# Design review: a nanobody against an Exiguobacterium DUF4440 domain-containing protein

Target sequence: MTLENTMHQLQESMLKGDLTQVSHLLSPEFTFIDALGRSFDAETYLDHYVDPENIRWLSRTDDFSYIDHFEDTAIQYSLTEDRFEYGTTQYVGRFRVVSVYRATTEGWKWHFGQLTSLDPS

Starting nanobody: QVQLVESGGGLVQPGGRLRLSCAASGFTSYPISMQWYRQSPGTERELVAAIILGFGLIDYGDSVKGRFTISRDNAKTTVYLEMNSLKPEDTATYYCSARASSTDYWGRGTQVTVSS

The site on this DUF4440 protein spans strands, a helix and loops. The strands supply many aromatic side chains (Phe40, Trp57, Phe84, Tyr86, Tyr91, Phe95), the helix carries Asp47, His48 and Tyr49, and the loops include Ala35, Leu36 and Glu53 to Ile55.

All structures and binding effects here are computed, not measured, and may be mistaken. Each mutant is built on the working design, the best so far, and compared with it. Numbering is sequential along each chain, without an antibody scheme. Below, residues are the binder's unless marked as the target's.

## 1. L57Y

As far as binding the target goes, L57Y is predicted to be detrimental. Neither the starting nanobody nor this CDR2 mutant can be placed reliably on the target, so contacts cannot explain the difference. Leu57 stays.

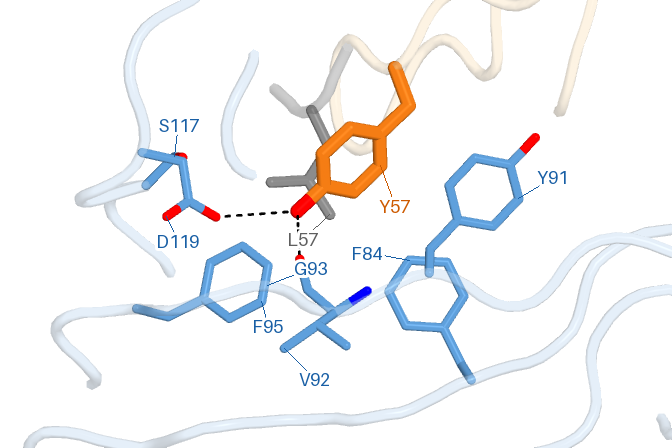
L57Y near target Phe84, Tyr91 and Phe95, with the old side chain gray, the new one orange and target residues blue. In every panel, a dashed line is a polar contact in that particular model; only those that persist from model to model count as bonds in the text.

## 2. G56A

G56A is a predicted gain for binding. The nanobody now takes a defined position, although Ala56 in CDR2 only grazes target Ala35, Leu36, Ser117 and Ser121. Alanine allows fewer backbone conformations than glycine, so the benefit may come from steadying the loop. The swap is kept.

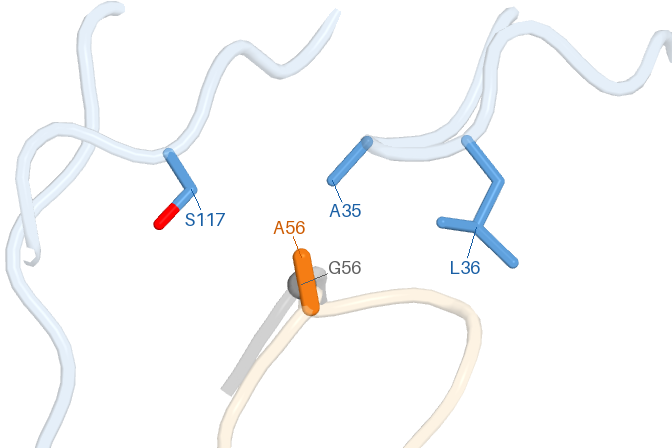
G56A beside target Ala35, Leu36 and Ser117.

## 3. I32K and S101P

The mutant with I32K and S101P is modelled as a better binder than the working design. In CDR1, Ile32 lies against target His48, Asn54 and Tyr86. Lys32 keeps the latter two contacts and adds hydrogen bonds to the backbone and side chain of target Asn54, which an isoleucine side chain cannot make.

In CDR3, Ser101 only brushes target Asp47 and Asn54, whereas Pro101 rests on target His48. Hydrogen bonds from Arg99 to target Glu53 and from Ser102 to target Asn54 are lost. Both swaps carry forward, and neither can be credited alone.

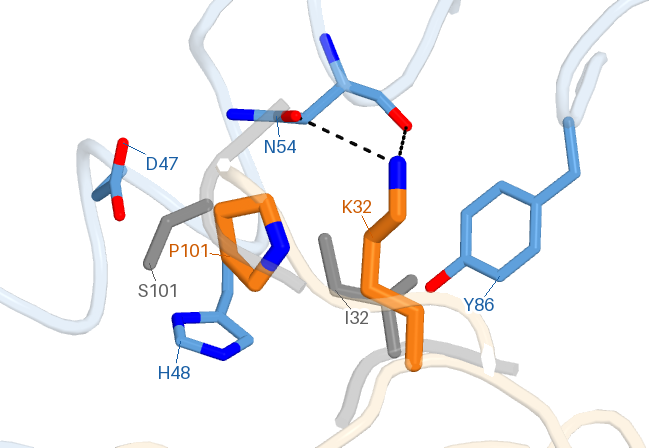
I32K and S101P with target Asp47, His48, Asn54 and Tyr86.

## 4. F55Y and L57I

For binding the target, F55Y with L57I is predicted to be highly detrimental. Phe55 sits among target Tyr49, Ile55, Trp57, Phe84, Tyr86, Phe95 and Leu115, while Leu57 meets target Phe84 and Gly93. The mutant has no dependable placement. Burying a hydroxyl in that hydrophobic pocket could be costly, as could moving the branch point at position 57, but the effects are not separated. Both swaps are dropped.

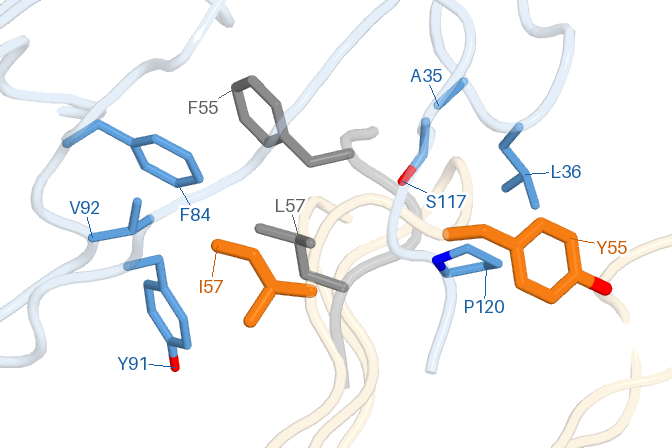
F55Y and L57I laid onto the earlier design's pose, near target Leu36, Phe84 and Tyr91.

## 5. L53F

L53F is a large computed loss for binding. Leu53 in CDR2 leans on target Leu36, and with phenylalanine the model finds no convincing complex. Both side chains are hydrophobic, so the ring's size or shape is the likely problem. Leu53 stays.

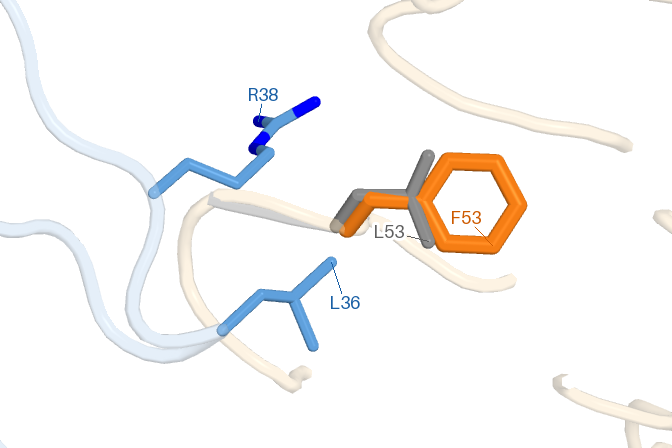
L53F beside target Leu36 and Arg38.

## 6. L57F

The L57F mutant is expected to bind far worse than the working design. Leucine's fit against target Phe84 and Gly93 gives way to an uncertain binding mode. Contact with a glycine brings a side chain close to the strand's backbone, where a rigid ring may not fit. The swap is discarded.

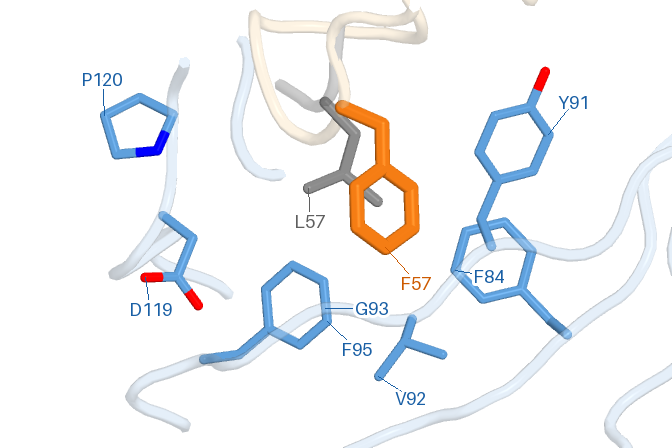
L57F laid onto the earlier design's pose, with target Phe84, Gly93 and Phe95.

## 7. Y30F

As far as binding goes, Y30F is predicted to be strongly detrimental. Tyr30 in CDR1 lies against target Arg38 and Phe40, and its backbone hydrogen-bonds to target His48. Removing the hydroxyl leaves no reliable pose. These contacts do not explain why, since none obviously needs that group. Tyr30 is retained.

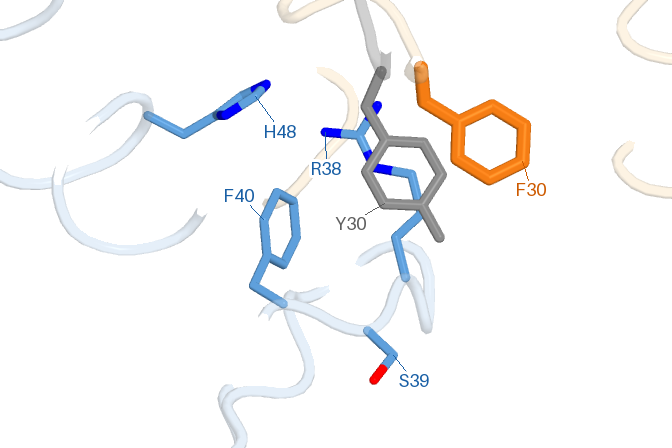
Y30F laid onto the earlier design's pose, with target Arg38, Ser39, Phe40 and His48.

## 8. L57K

L57K is a large predicted loss for binding. The mutant cannot be docked with confidence. Lysine would bring a charge to leucine's nonpolar contact with target Phe84 and Gly93, probably shedding water without finding a compensating partner. Leu57 stays.

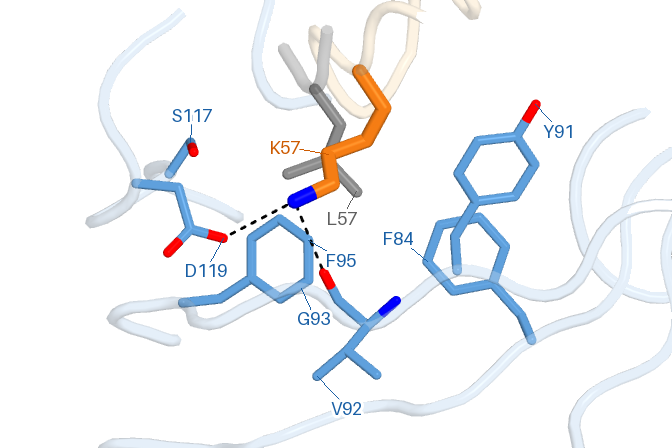
L57K near target Phe84, Tyr91, Gly93 and Phe95.

## 9. D59S

Against this target, the D59S mutant is computed to be a better binder than the working design. Asp59 in CDR2 simply rests on target Tyr91, while the small, neutral Ser59 also hydrogen-bonds to it.

Other contacts shift too. Tyr30 gains a hydrogen bond to the backbone of target Ser39, and Lys32 gains a salt bridge with target Asp47 and contact with target His48. Lys32 loses its bond to the backbone of target Asn54, and both it and Phe55 leave target Tyr86. The benefit may therefore be partly indirect. Ser59 joins the working design.

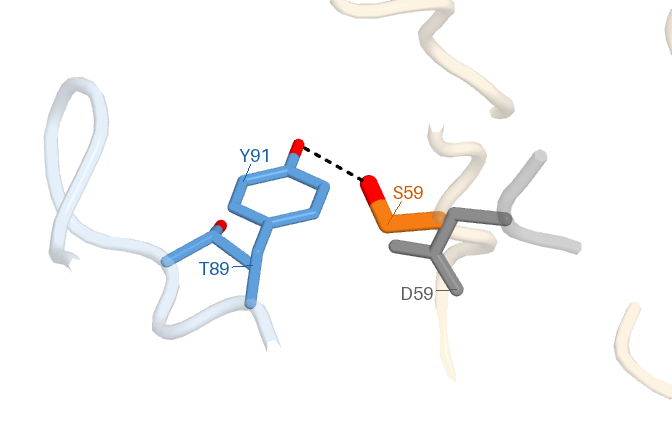
D59S beside target Thr89 and Tyr91.

## 10. Y30F and L57V

In binding terms, Y30F with L57V is predicted to be severely detrimental. No clear pose remains. Phenylalanine lacks the hydroxyl that now reaches target Ser39, and valine may be too short to match leucine's contacts with target Phe84, Tyr91, Gly93 and Phe95. Since Y30F alone fares badly in mutant 7, valine's share is unknown. Neither swap is kept.

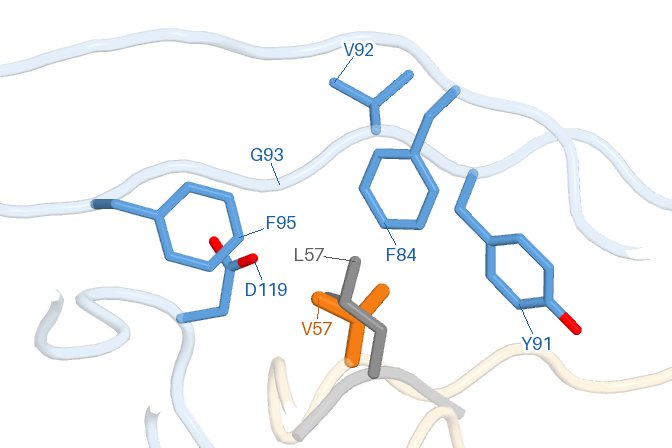
L57V near target Phe84, Tyr91, Gly93 and Phe95.

## 11. L57Y

On the present working design, L57Y is a large modelled loss for binding. Leu57 fits among target Phe84, Tyr91, Gly93 and Phe95, whereas the tyrosine mutant has no trustworthy placement. Together with L57F, this suggests that the aromatic patch accommodates leucine better than another ring. The swap is dropped.

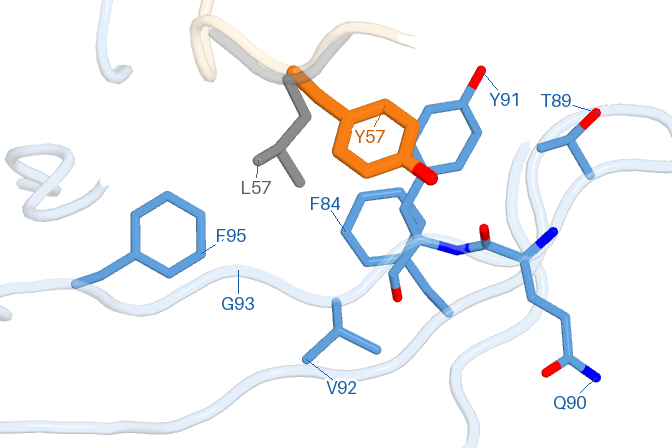
L57Y laid onto the earlier design's pose, with target Phe84, Tyr91 and Phe95.

## 12. L53I

The L53I mutant is predicted to bind far worse than the working design. Leu53 touches target Leu36, and even its isomer leaves the complex unresolved. With phenylalanine also disfavored, the position seems to need leucine's shape, either for that contact or for the loop's conformation. Leu53 stays.

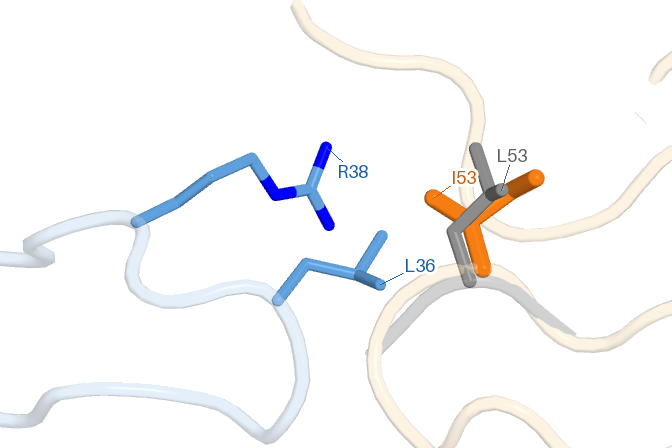
L53I beside target Leu36 and Arg38.

## 13. Y30S

As far as binding the target goes, Y30S is computed to be very detrimental. The model no longer settles on a pose. Serine has a hydroxyl, but no ring to cover target Arg38 and Phe40, and probably too little reach for target Ser39. Alongside Y30F, this suggests that ring and hydroxyl both matter. Tyr30 stays.

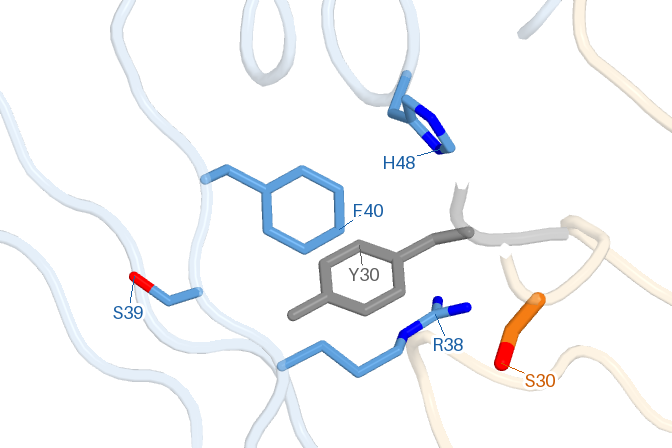
Y30S with target Arg38, Ser39, Phe40 and His48.

## 14. S59F

S59F is a large predicted loss for binding. Phe59 lies against target Thr89 and Tyr91 but cannot make serine's hydrogen bond. Ile52 gains contact with target Phe84, and Leu57 with target Asp119. However, Tyr30 loses its bond to target Ser39, and Lys32 loses both its salt bridge to target Asp47 and its contact with target His48. The bulky ring appears to shift the nanobody, adding CDR2 packing at CDR1's expense. Ser59 stays.

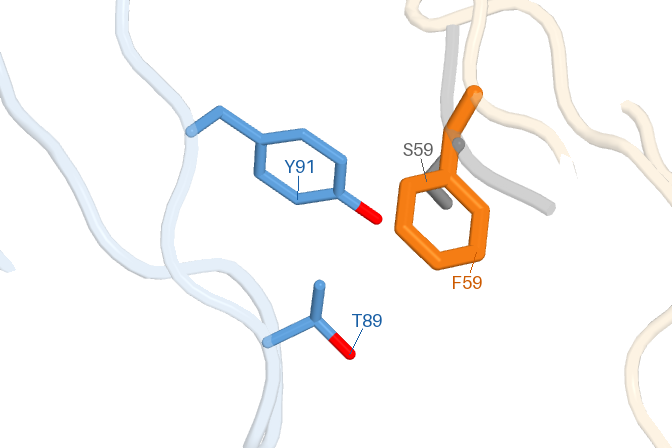
S59F beside target Thr89 and Tyr91.

## 15. G54S

The G54S mutant is expected to be a better binder than the working design. Gly54 in CDR2 makes a backbone-to-backbone hydrogen bond with target Ala35. Ser54 preserves it, bonds to target His48 through its hydroxyl, and meets target Tyr49 with both packing and a backbone hydrogen bond. A small polar side chain seems to fill unused space here.

Elsewhere, Arg99 gains contact with target Asn54. The hydrogen bonds from Tyr30 to target Ser39 and from Lys32 to target Asn54 disappear, as does Phe55's contact with target Leu115. The swap is kept.

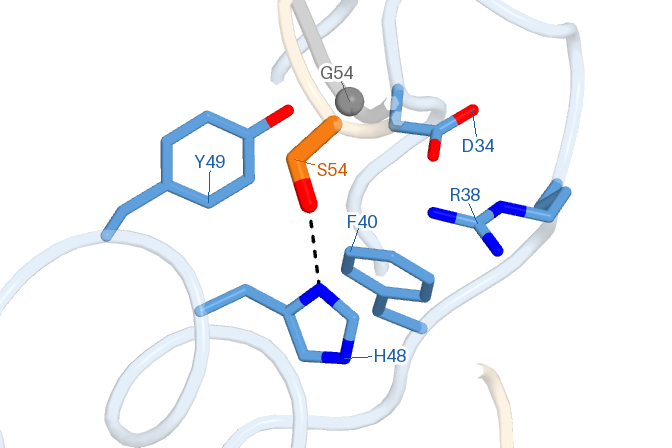
G54S among target Asp34, Arg38, Phe40, His48 and Tyr49.

## 16. A56G and S59D

For binding, A56G with S59D is predicted to be strongly detrimental. Restoring these starting residues leaves no credible pose. Glycine may loosen the loop beside target Ala35 and Leu36, and aspartate may forfeit the hydrogen bond to target Tyr91, though their shares cannot be separated. Ala56 and Ser59 remain.

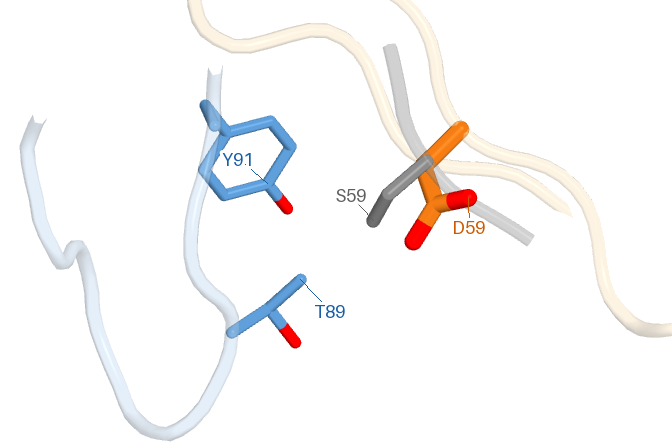
S59D beside target Thr89 and Tyr91.

## 17. S33P and S54G

S33P with S54G is a large computed loss for binding. The placement becomes uncertain. Glycine removes the hydroxyl that bonds to target His48, while proline replaces a CDR1 serine that only skims target Tyr86. The same design with Gly54 and Ser33 holds a pose in mutant 9, so proline's backbone constraint probably contributes. Both swaps are dropped.

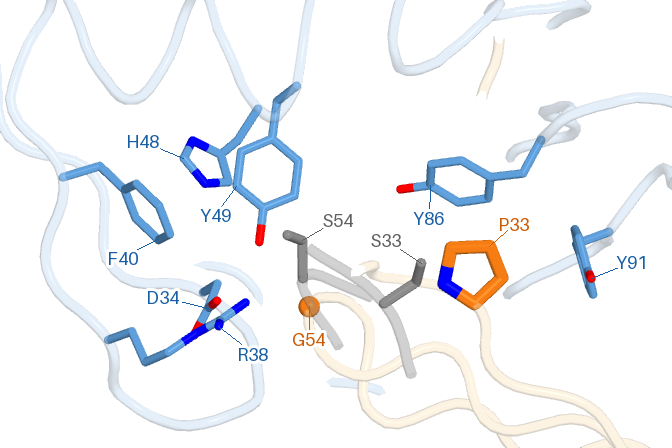
S54G and S33P with target His48, Tyr49, Tyr86 and Tyr91.

## 18. S54N

The S54N mutant is modelled as a far worse binder than the working design. The binder's new asparagine keeps serine's contacts with target Ala35 and Tyr49, but bonds to the backbone of target His48 instead of its side chain. Tyr30 loses its backbone bond to that histidine, and Arg99 no longer rests on target Asn54, although Ile58 gains contact with target Ser121. The larger amide may disturb the network around the histidine. Ser54 stays.

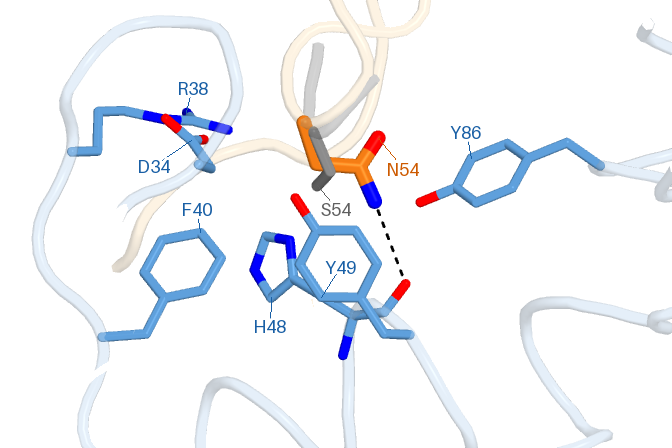
S54N among target Asp34, Phe40, His48 and Tyr49.

## What this target wants from a binder

The best design is mutant 15, which carries I32K, G54S, G56A, D59S and S101P. It is predicted to bind far better than the start, with a confidently modelled interface.

Final sequence: QVQLVESGGGLVQPGGRLRLSCAASGFTSYPKSMQWYRQSPGTERELVAAIILSFALISYGDSVKGRFTISRDNAKTTVYLEMNSLKPEDTATYYCSARAPSTDYWGRGTQVTVSS

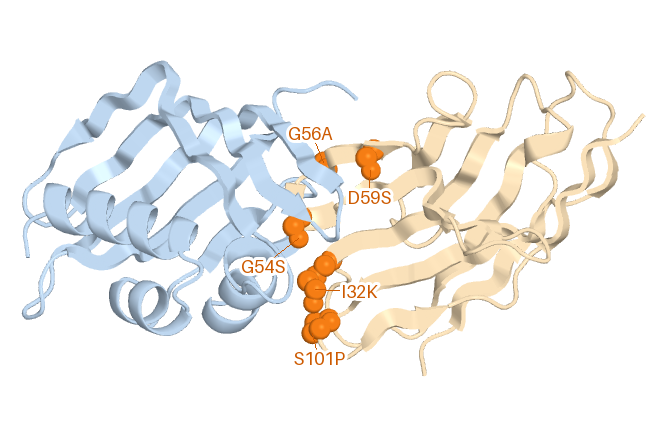
The final complex, with the target pale blue, the binder pale orange and side chains that differ from the start as orange spheres.

The predictions favor a hydrophobic core built from CDR2. Phe55 sits among target Tyr49, Ile55, Trp57, Phe84 and Phe95, Leu57 covers target Phe84, Tyr91, Gly93 and Phe95, and Leu53 meets target Leu36. Small residues are preferred around them: Ser54 for target His48 and Tyr49, Ser59 for target Tyr91, and Ala56, probably for loop shape.

In CDR1, they favor Tyr30 against target Arg38 and Phe40. Lys32, which pairs with target Asp47, is supported only in combination with Pro101. Other contacts are untested by swaps: Ile52 on target Tyr86 and Tyr91, framework Arg72 on target Leu36, and Arg99 bonding to target Glu53 and Asn54.

The predictions argue against aromatic rings or lysine at binder position 57, phenylalanine or isoleucine at 53, phenylalanine or serine at 30, asparagine at 54, phenylalanine at 59 and probably proline at 33. F55Y, L57I and L57V are disfavored only as parts of pairs. Overall, they favor preserving the shapes of the hydrophobic side chains and adding hydrogen bonds through small neighboring residues.